# Binder design against a Streptomyces cupin domain-containing protein

Target sequence: MSEQSAGQALKTVLHIEDAQVQEIGPGVVARRFQRTEHARSWLIEFAPGAEWPVVDHHPTEERYFVLDGEVIEGDERHGPGTYVVFAPGSSHRPRTETGARILGVTVRGR

Starting minibinder: GSISLFQIFIEPEDDDLTEEERRAAIRELRQYLRYLRRQMRNPRYRRASSRRRLRRMYRRAERRLRRLQ

Backbone model:
């Protein structure tokens, strides 16, 4: 058994109640799960009419899945079940008219 | 990406950023601080409770920015 992991747990089970809750702006709430050295996971809740505060640039890959509602990215609309992958160097500023919840992960570079 | 919570809300334990990640986070935090200042001036958010929440968001982001510089 190689679970020695030099102090790493092989499995961690978390519930949404364990996430740190942070309001990012009017109508934008982030719920962040404990990260690992490999990735960070998060849930974003947008109220109807909300918009991400900034144009965001990411040096590493990021992904999200639309749980409900609709995310507007430029001319595209992403409904429930949509999986979006952002390559390093991408940038965007998402918004919603309906509200939305998205579950995502940001990959760490090393 | 356009939905990078990490760059705006880097946790204290995430100080092992690459130089590129650090510079990106600094740029994003500066844009975010400007956004929050604009929201504090927005008539829609004049109520005391809204202003208190915006100030709290601002202070948190400002502390994070200082830590990365």
């Amino acid at each position: 058994m190689s679970e020695q992991s030099a102090g790493q747990a092989l499995k961690t089970v978390l519930h949404i109640e364990d996430a740190q809750v942070q309001e990012i702006g009017p109508g934008v709430v982030a719920r962040r799960f404990q990260r690992t050295e490999h990735a960070r996971s998060w849930l974003i809740e947008f109220a109807p009419g909300a918009e991400w505060p900034v144009v965001d640039h990411h040096p590493t890959e990021e992904r999200y899945f639309v749980l409900d509602g609709e995310v507007i990215e430029g001319d595209e609309r992403h409904g429930p079940g949509t999986y979006v992958v952002f390559a390093p160097g991408s940038s965007h500023r998402p918004r919603t008219e309906t509200g939305a919840r998205i579950l995502g992960v940001t990959v760490r570079g090393r | 990406g356009s939905i990078s919570l990490f760059q705006i809300f880097i946790e204290p334990e995430d100080d092992d950023l690459t130089e590129e990640e650090r510079r990106a986070a600094i740029r994003e935090l500066r844009q975010y601080l400007r956004y929050l200042r604009r929201q504090m001036r927005n008539p829609r958010y004049r109520r005391a409770s809204s202003r208190r929440r915006l100030r709290r968001m601002y202070r948190r982001a400002e502390r994070r920015l200082r830590r990365l510089q």

All structures and outcomes here are computed predictions, with no experimental test behind them.

## S4->P

What does proline do at binder S4, a loop residue that only grazes target D56? The mutant is a poorer predicted binder than the starting design, which remains the running best. P4 makes no lasting contact with the target, and its rigid ring may restrict the loop leading into helix 1.

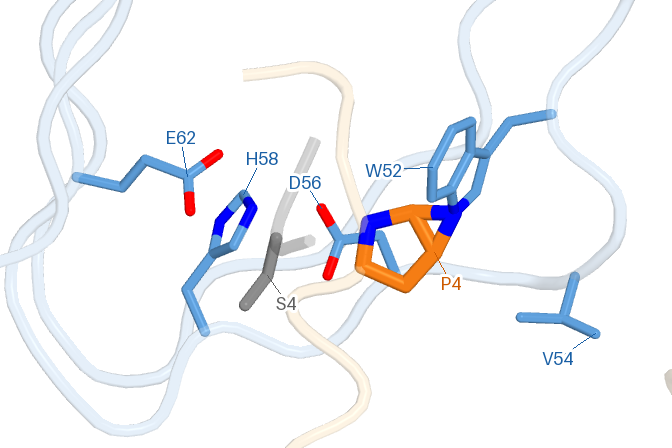
S4->P with target W52, V54 and D56; the old side chain is gray, the new one orange and the target residues blue. Each close-up shows one of several predicted models, with close polar atoms joined by dashes; only those that persist from model to model count as bonds in the text.

## S4->K

How does lysine fare in place of the same serine, at the fringe of target D56? This mutant is expected to be a weaker binder than the start. The binder shifts, and K4 finds no steady partner. A small, adaptable residue may suit this loop, though the contacts reveal little.

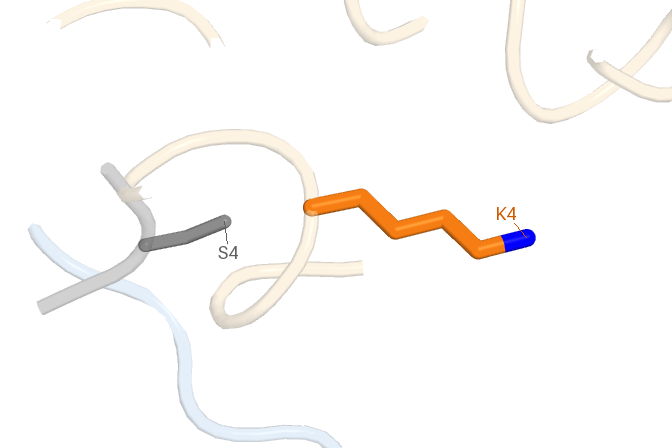
S4->K, with the old binder overlaid on the new pose and no target residue near enough to draw.

## Y32->W

Binder Y32, in helix 2, rests against target I24 and P53 and hydrogen-bonds to the I24 backbone. What happens with tryptophan there? The result is a far poorer predicted binder, and it cannot be placed reliably on the target. The larger ring, lacking tyrosine's hydroxyl, probably cannot reproduce the same fit.

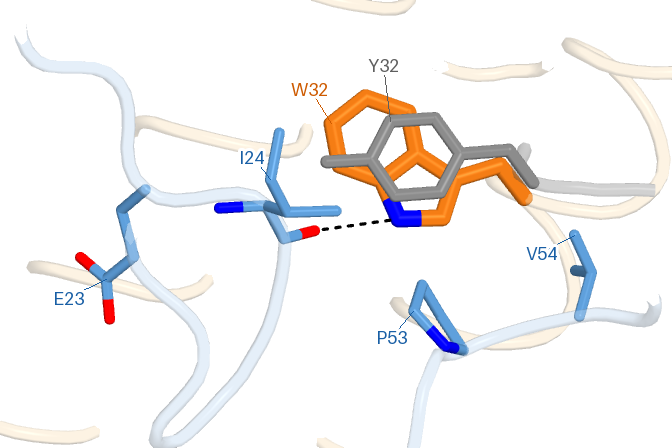
Y32->W with target E23, I24, P53 and V54.

## E11->Y

What follows when binder E11, a loop residue just brushing target R32, becomes tyrosine? The mutant is a better predicted binder and becomes the running best. Y11 lies against target R32, R35 and R40 and hydrogen-bonds to the backbone of target S41. Aromatic rings pair well with the flat, charged ends of arginines, which likely explains the gain.

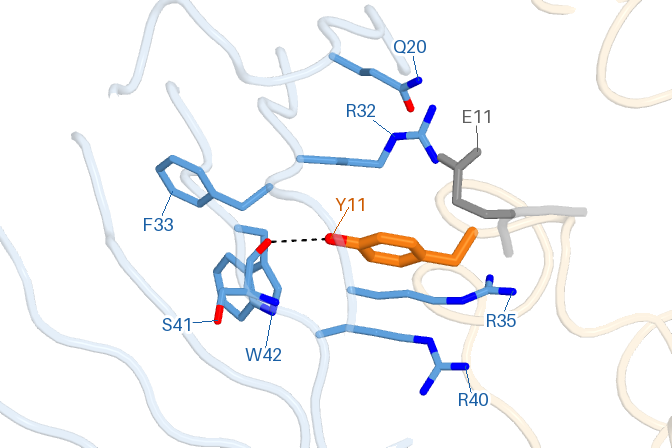
E11->Y with target R32, R35, R40 and S41.

## I10->V/Y11->D

Binder I10, in helix 1, touches target I24, A30, R32 and W52, with a backbone hydrogen bond to R32, while binder Y11 meets the target's arginine cluster. How do valine and aspartate compare? Predicted binding is about the same, and the running best is kept.

V10 retains the I24 contact and the backbone bond, and D11 forms salt bridges with target R32, R35 and R40. Binder D14 loses its own bridges to that cluster, so gains and losses may cancel.

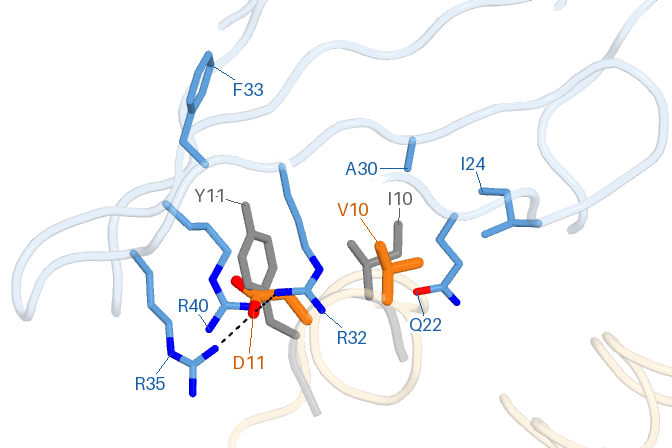
I10->V/Y11->D with target I24, R32, R35 and R40.

## Y32->Q

What does glutamine do at binder Y32, whose ring meets target I24 and P53? The mutant is expected to be a much weaker binder than the running best. Q32 still hydrogen-bonds to the target I24 backbone, but the packing disappears and the binder moves. Taken with the tryptophan result, this suggests that the site needs tyrosine's particular shape and that a hydrogen bond alone is insufficient.

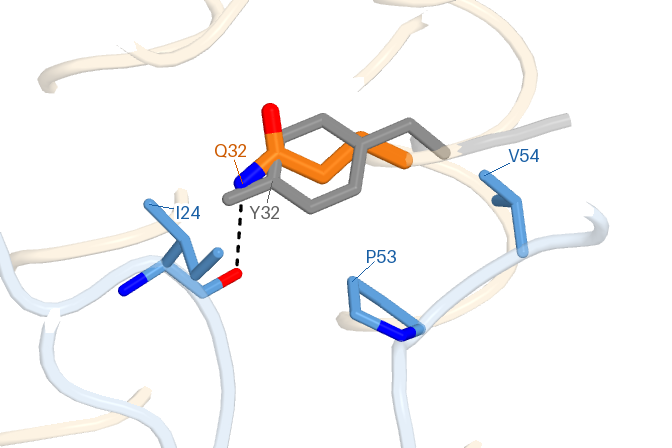
Y32->Q with target I24, P53 and V54.

## F9->L

Binder F9, in helix 1, leans on target Q22 and I24. How does leucine perform there? It gives a better predicted binder, and the change joins Y11 in the running best. L9 keeps the I24 contact and makes a backbone hydrogen bond to target Q22, which binder R60 now also engages. The smaller side chain may let the helix settle against this target strand.

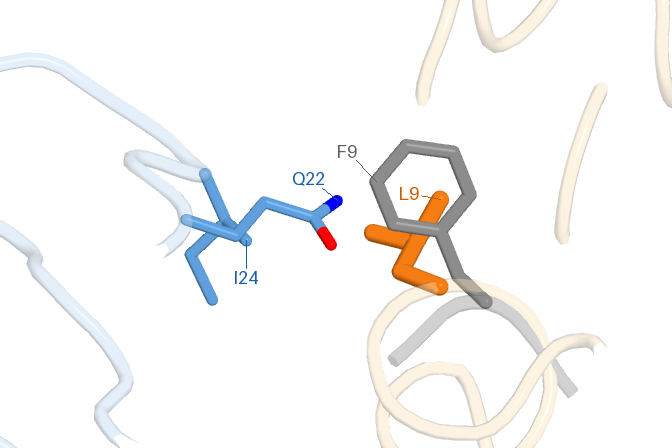
F9->L with target Q22 and I24.

## F6->E

What if binder F6, nestled from helix 1 against target W42, I44 and W52, becomes glutamate? A weaker binder is expected. E6 still reaches the tryptophans but loses I44, and its charge sits close to target D56 and E62. A hydrophobic pocket bordered by acids is probably a costly place for a negative group.

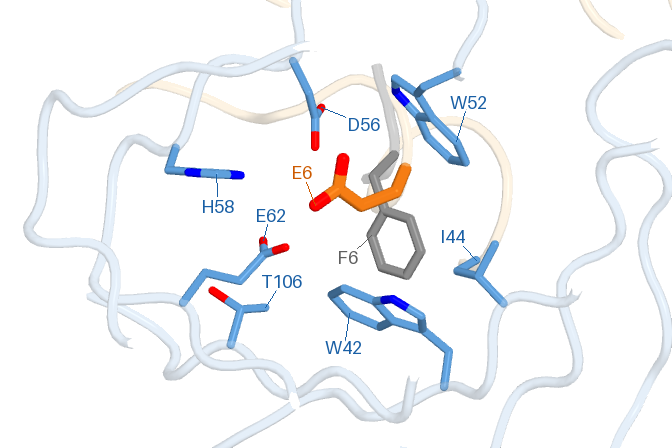
F6->E with target W42, I44, W52, D56 and E62.

## L9->V/Q39->H

Binder L9 contacts target Q22 and I24, and binder Q39, in helix 2, touches target P26. What comes of valine and histidine at these positions? The pair makes a poorer predicted binder.

H39 still meets P26. V9 keeps the backbone bond to Q22 but loses I24, and binder R60 lets go of Q22. Valine may be too short, although neither change is tried alone.

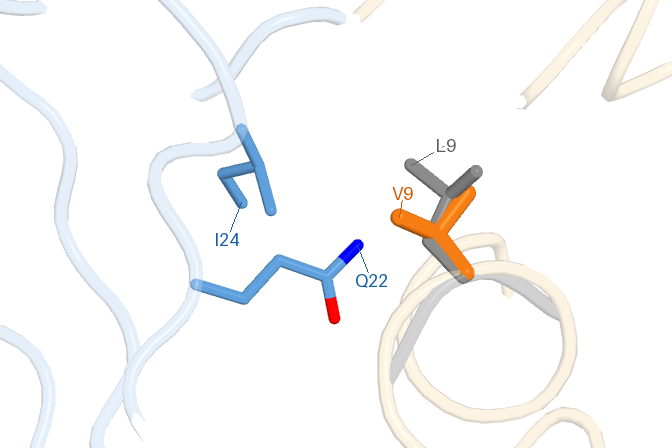
L9->V with target Q22 and I24.

## Y35->R

How does arginine fare at binder Y35, which extends from helix 2 over target G25, P26 and P53? The mutant is a far poorer predicted binder. The new arginine hydrogen-bonds to the P53 backbone but gives up the ring's packing and approaches target R93. Lost contact with the prolines and repulsion between positive charges may both contribute.

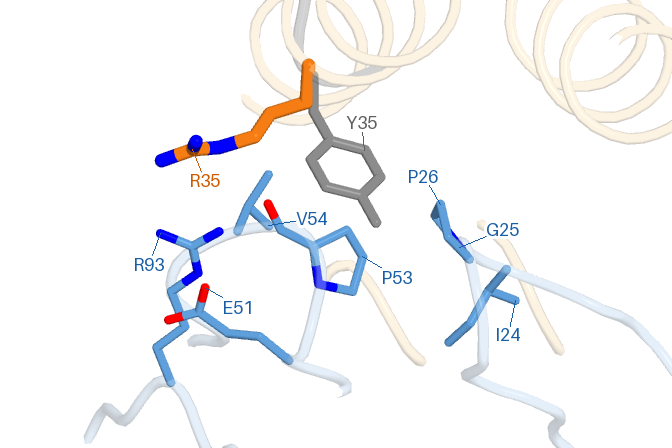
Y35->R with target G25, P26, P53 and R93.

## L5->Y/Y11->D

Binder L5, in helix 1, touches target V54 and makes a backbone hydrogen bond to target D56, while binder Y11 lies along the target's arginines. What do tyrosine at 5 and aspartate at 11 do together? The mutant is expected to be a much weaker binder.

The binder shifts, with Y5 against target P59 and D11 bridging to target R32, R35 and R40. Binder L9 loses target Q22 and I24, and binder F6 loses target W42. The salt bridges apparently cannot offset a disturbed helix 1.

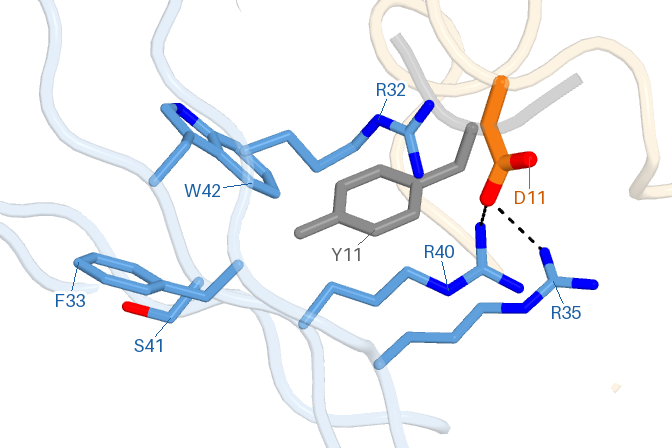
Y11->D with target R32, R35 and R40.

## L5->Y

What happens when only binder L5, beside target V54 and D56, becomes tyrosine? This too is a far poorer predicted binder, so the change is damaging even without D11. Y5 touches V54 and hydrogen-bonds to the backbone of target V55, but the bond to D56 is gone. The bulkier ring may hold the binder's backbone out of position.

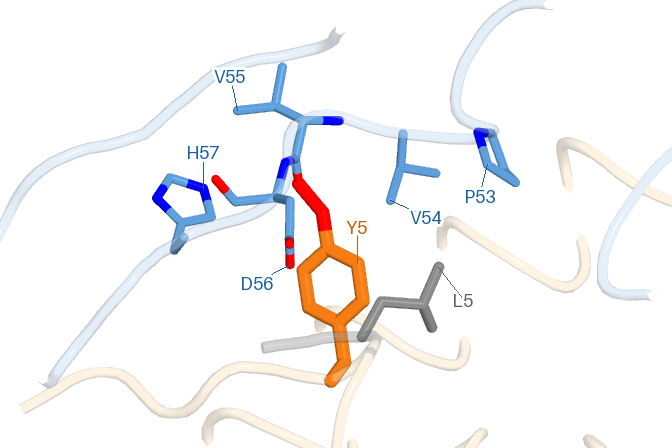
L5->Y with target V54, V55 and D56.

## Q7->R/I10->M

In helix 1, binder Q7 touches target R40, and binder I10 meets target Q22, A30 and R32. What is the effect of arginine and methionine here? The mutant is expected to be a stronger binder, and both changes enter the running best.

M10 keeps isoleucine's contacts, including the backbone bond to R32, while R7 lies against R40 despite their like charges. Binder S2 and L5 gain contacts with target H57 and P53, respectively. The helix may be seated better, but the local contacts do not explain the gain, and neither change can be credited alone.

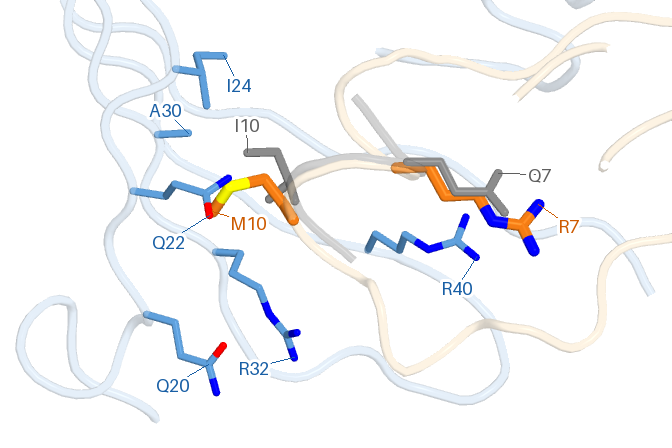
Q7->R/I10->M with target Q22, A30, R32 and R40.

## S4->L/E13->P

Binder S4 skims target D56, H57 and P59, and binder E13, also in a loop, forms a salt bridge with target R32. How do leucine and proline fare in their places? Together they give a much poorer predicted binder.

Neither new residue holds a target contact, and binder L5 loses its backbone bond to D56 as the N-terminal contacts rearrange. That rearrangement, the missing salt bridge or a stiffened loop could be responsible.

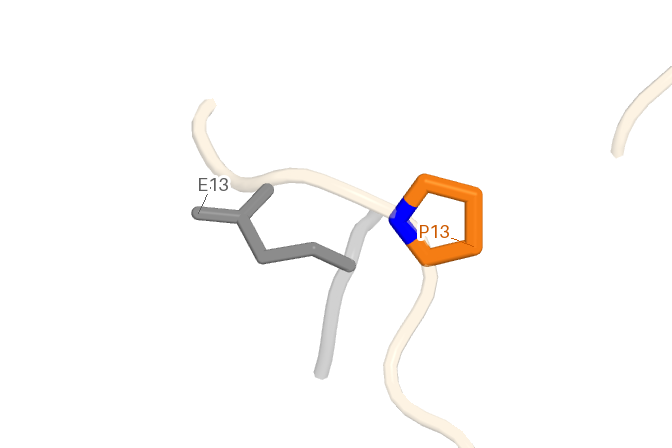
E13->P, with the old binder overlaid on the new pose and no target residue within drawing range.

## D14->E

Binder D14, in the loop after helix 1, forms salt bridges with target R35 and R40. What does a longer acid do? Predicted binding is essentially unchanged, so D14 stays. E14 keeps those bridges and reaches target R108, while binder D16 loses its bridge to target R110. This basic patch seems to accept either length.

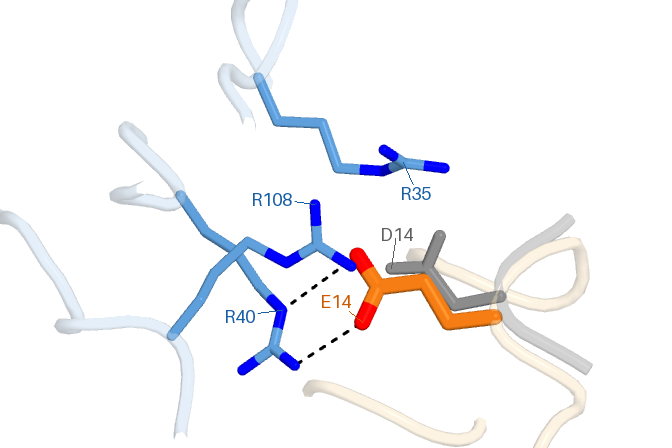
D14->E with target R35, R40 and R108.

## Y11->F

Binder Y11 rests among the target's arginines and hydrogen-bonds to the backbone of target F33 and S41. What happens without its hydroxyl? The mutant is expected to bind about as well, and the running best keeps Y11. F11 loses those bonds but still contacts target R32, R35 and R40, suggesting that the ring provides most of the benefit.

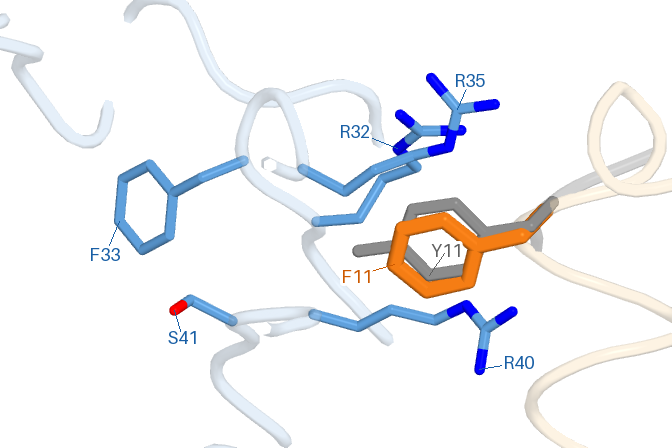
Y11->F with target R32, F33, R35, R40 and S41.

## D16->N

What if binder D16, a loop residue salt-bridged to target R110, becomes neutral asparagine? Predicted binding stays about level, and the change is not carried forward. A backbone hydrogen bond to R110 replaces the bridge, so this particular charge pair probably contributes little.

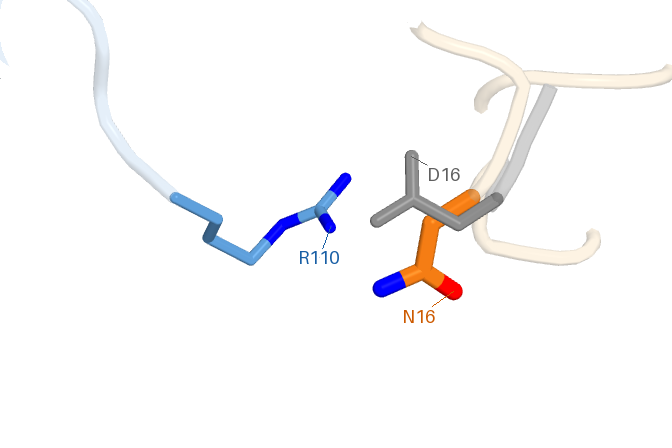
D16->N with target R110.

## I3->V/Y45->H

Binder I3 lightly brushes target H57 and P59, and binder Y45 rests on target P26. How do valine and histidine compare at these loop positions? The mutant is a comparable predicted binder, leaving the running best in place. V3 remains at the margin and H45 still meets P26, suggesting that a smaller ring can serve there.

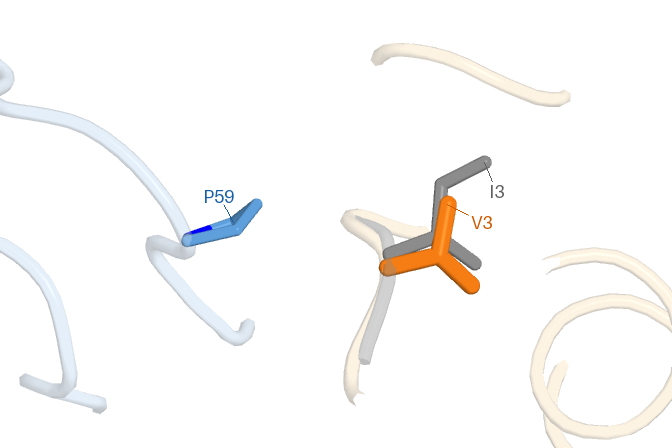
I3->V with target P59.

## The final design: Q7->R/F9->L/I10->M/E11->Y

The best design overall is: GSISLFRILMYPEDDDLTEEERRAAIRELRQYLRYLRRQMRNPRYRRASSRRRLRRMYRRAERRLRRLQ

It is a far better predicted binder than the start, and its interface is modelled with confidence.

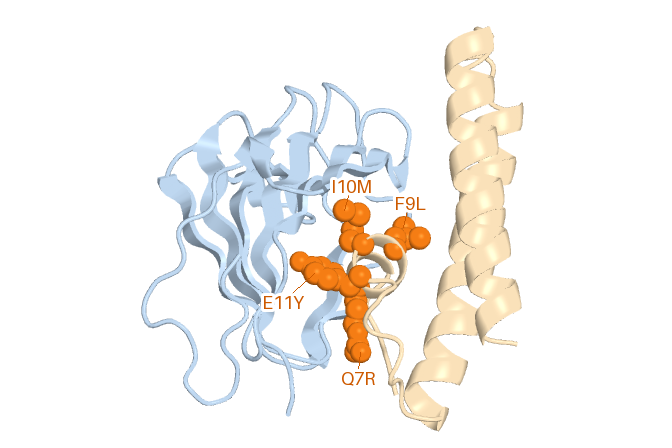
The final complex, with the target pale blue, the binder pale orange and the side chains changed from the start as orange spheres.

## What this target wants from a binder

Along binder helix 1, the predictions favor hydrophobic side chains of well-matched size: L5 against target P53 and V54, F6 among target W42, I44 and W52, and L9 against target I24. Backbone hydrogen bonds from binder positions 5, 9 and 10 reach target D56, Q22 and R32, respectively. Binder R7 and M10 are supported only as a pair.

At target R32, R35 and R40, the predictions favor tyrosine or phenylalanine at binder position 11, with acids nearby at 13 and 14. Over target I24, P26 and P53, they favor keeping binder Y32 and Y35. Binder positions 3, 14, 16 and 45 appear to tolerate similar side chains.

The predictions argue against a bulky ring at binder position 5, an acid at 6, tryptophan or glutamine at 32, and arginine at 35. Binder S4 is also best left alone, since every mutant replacing it is expected to be a weaker binder, even though the serine scarcely meets the target.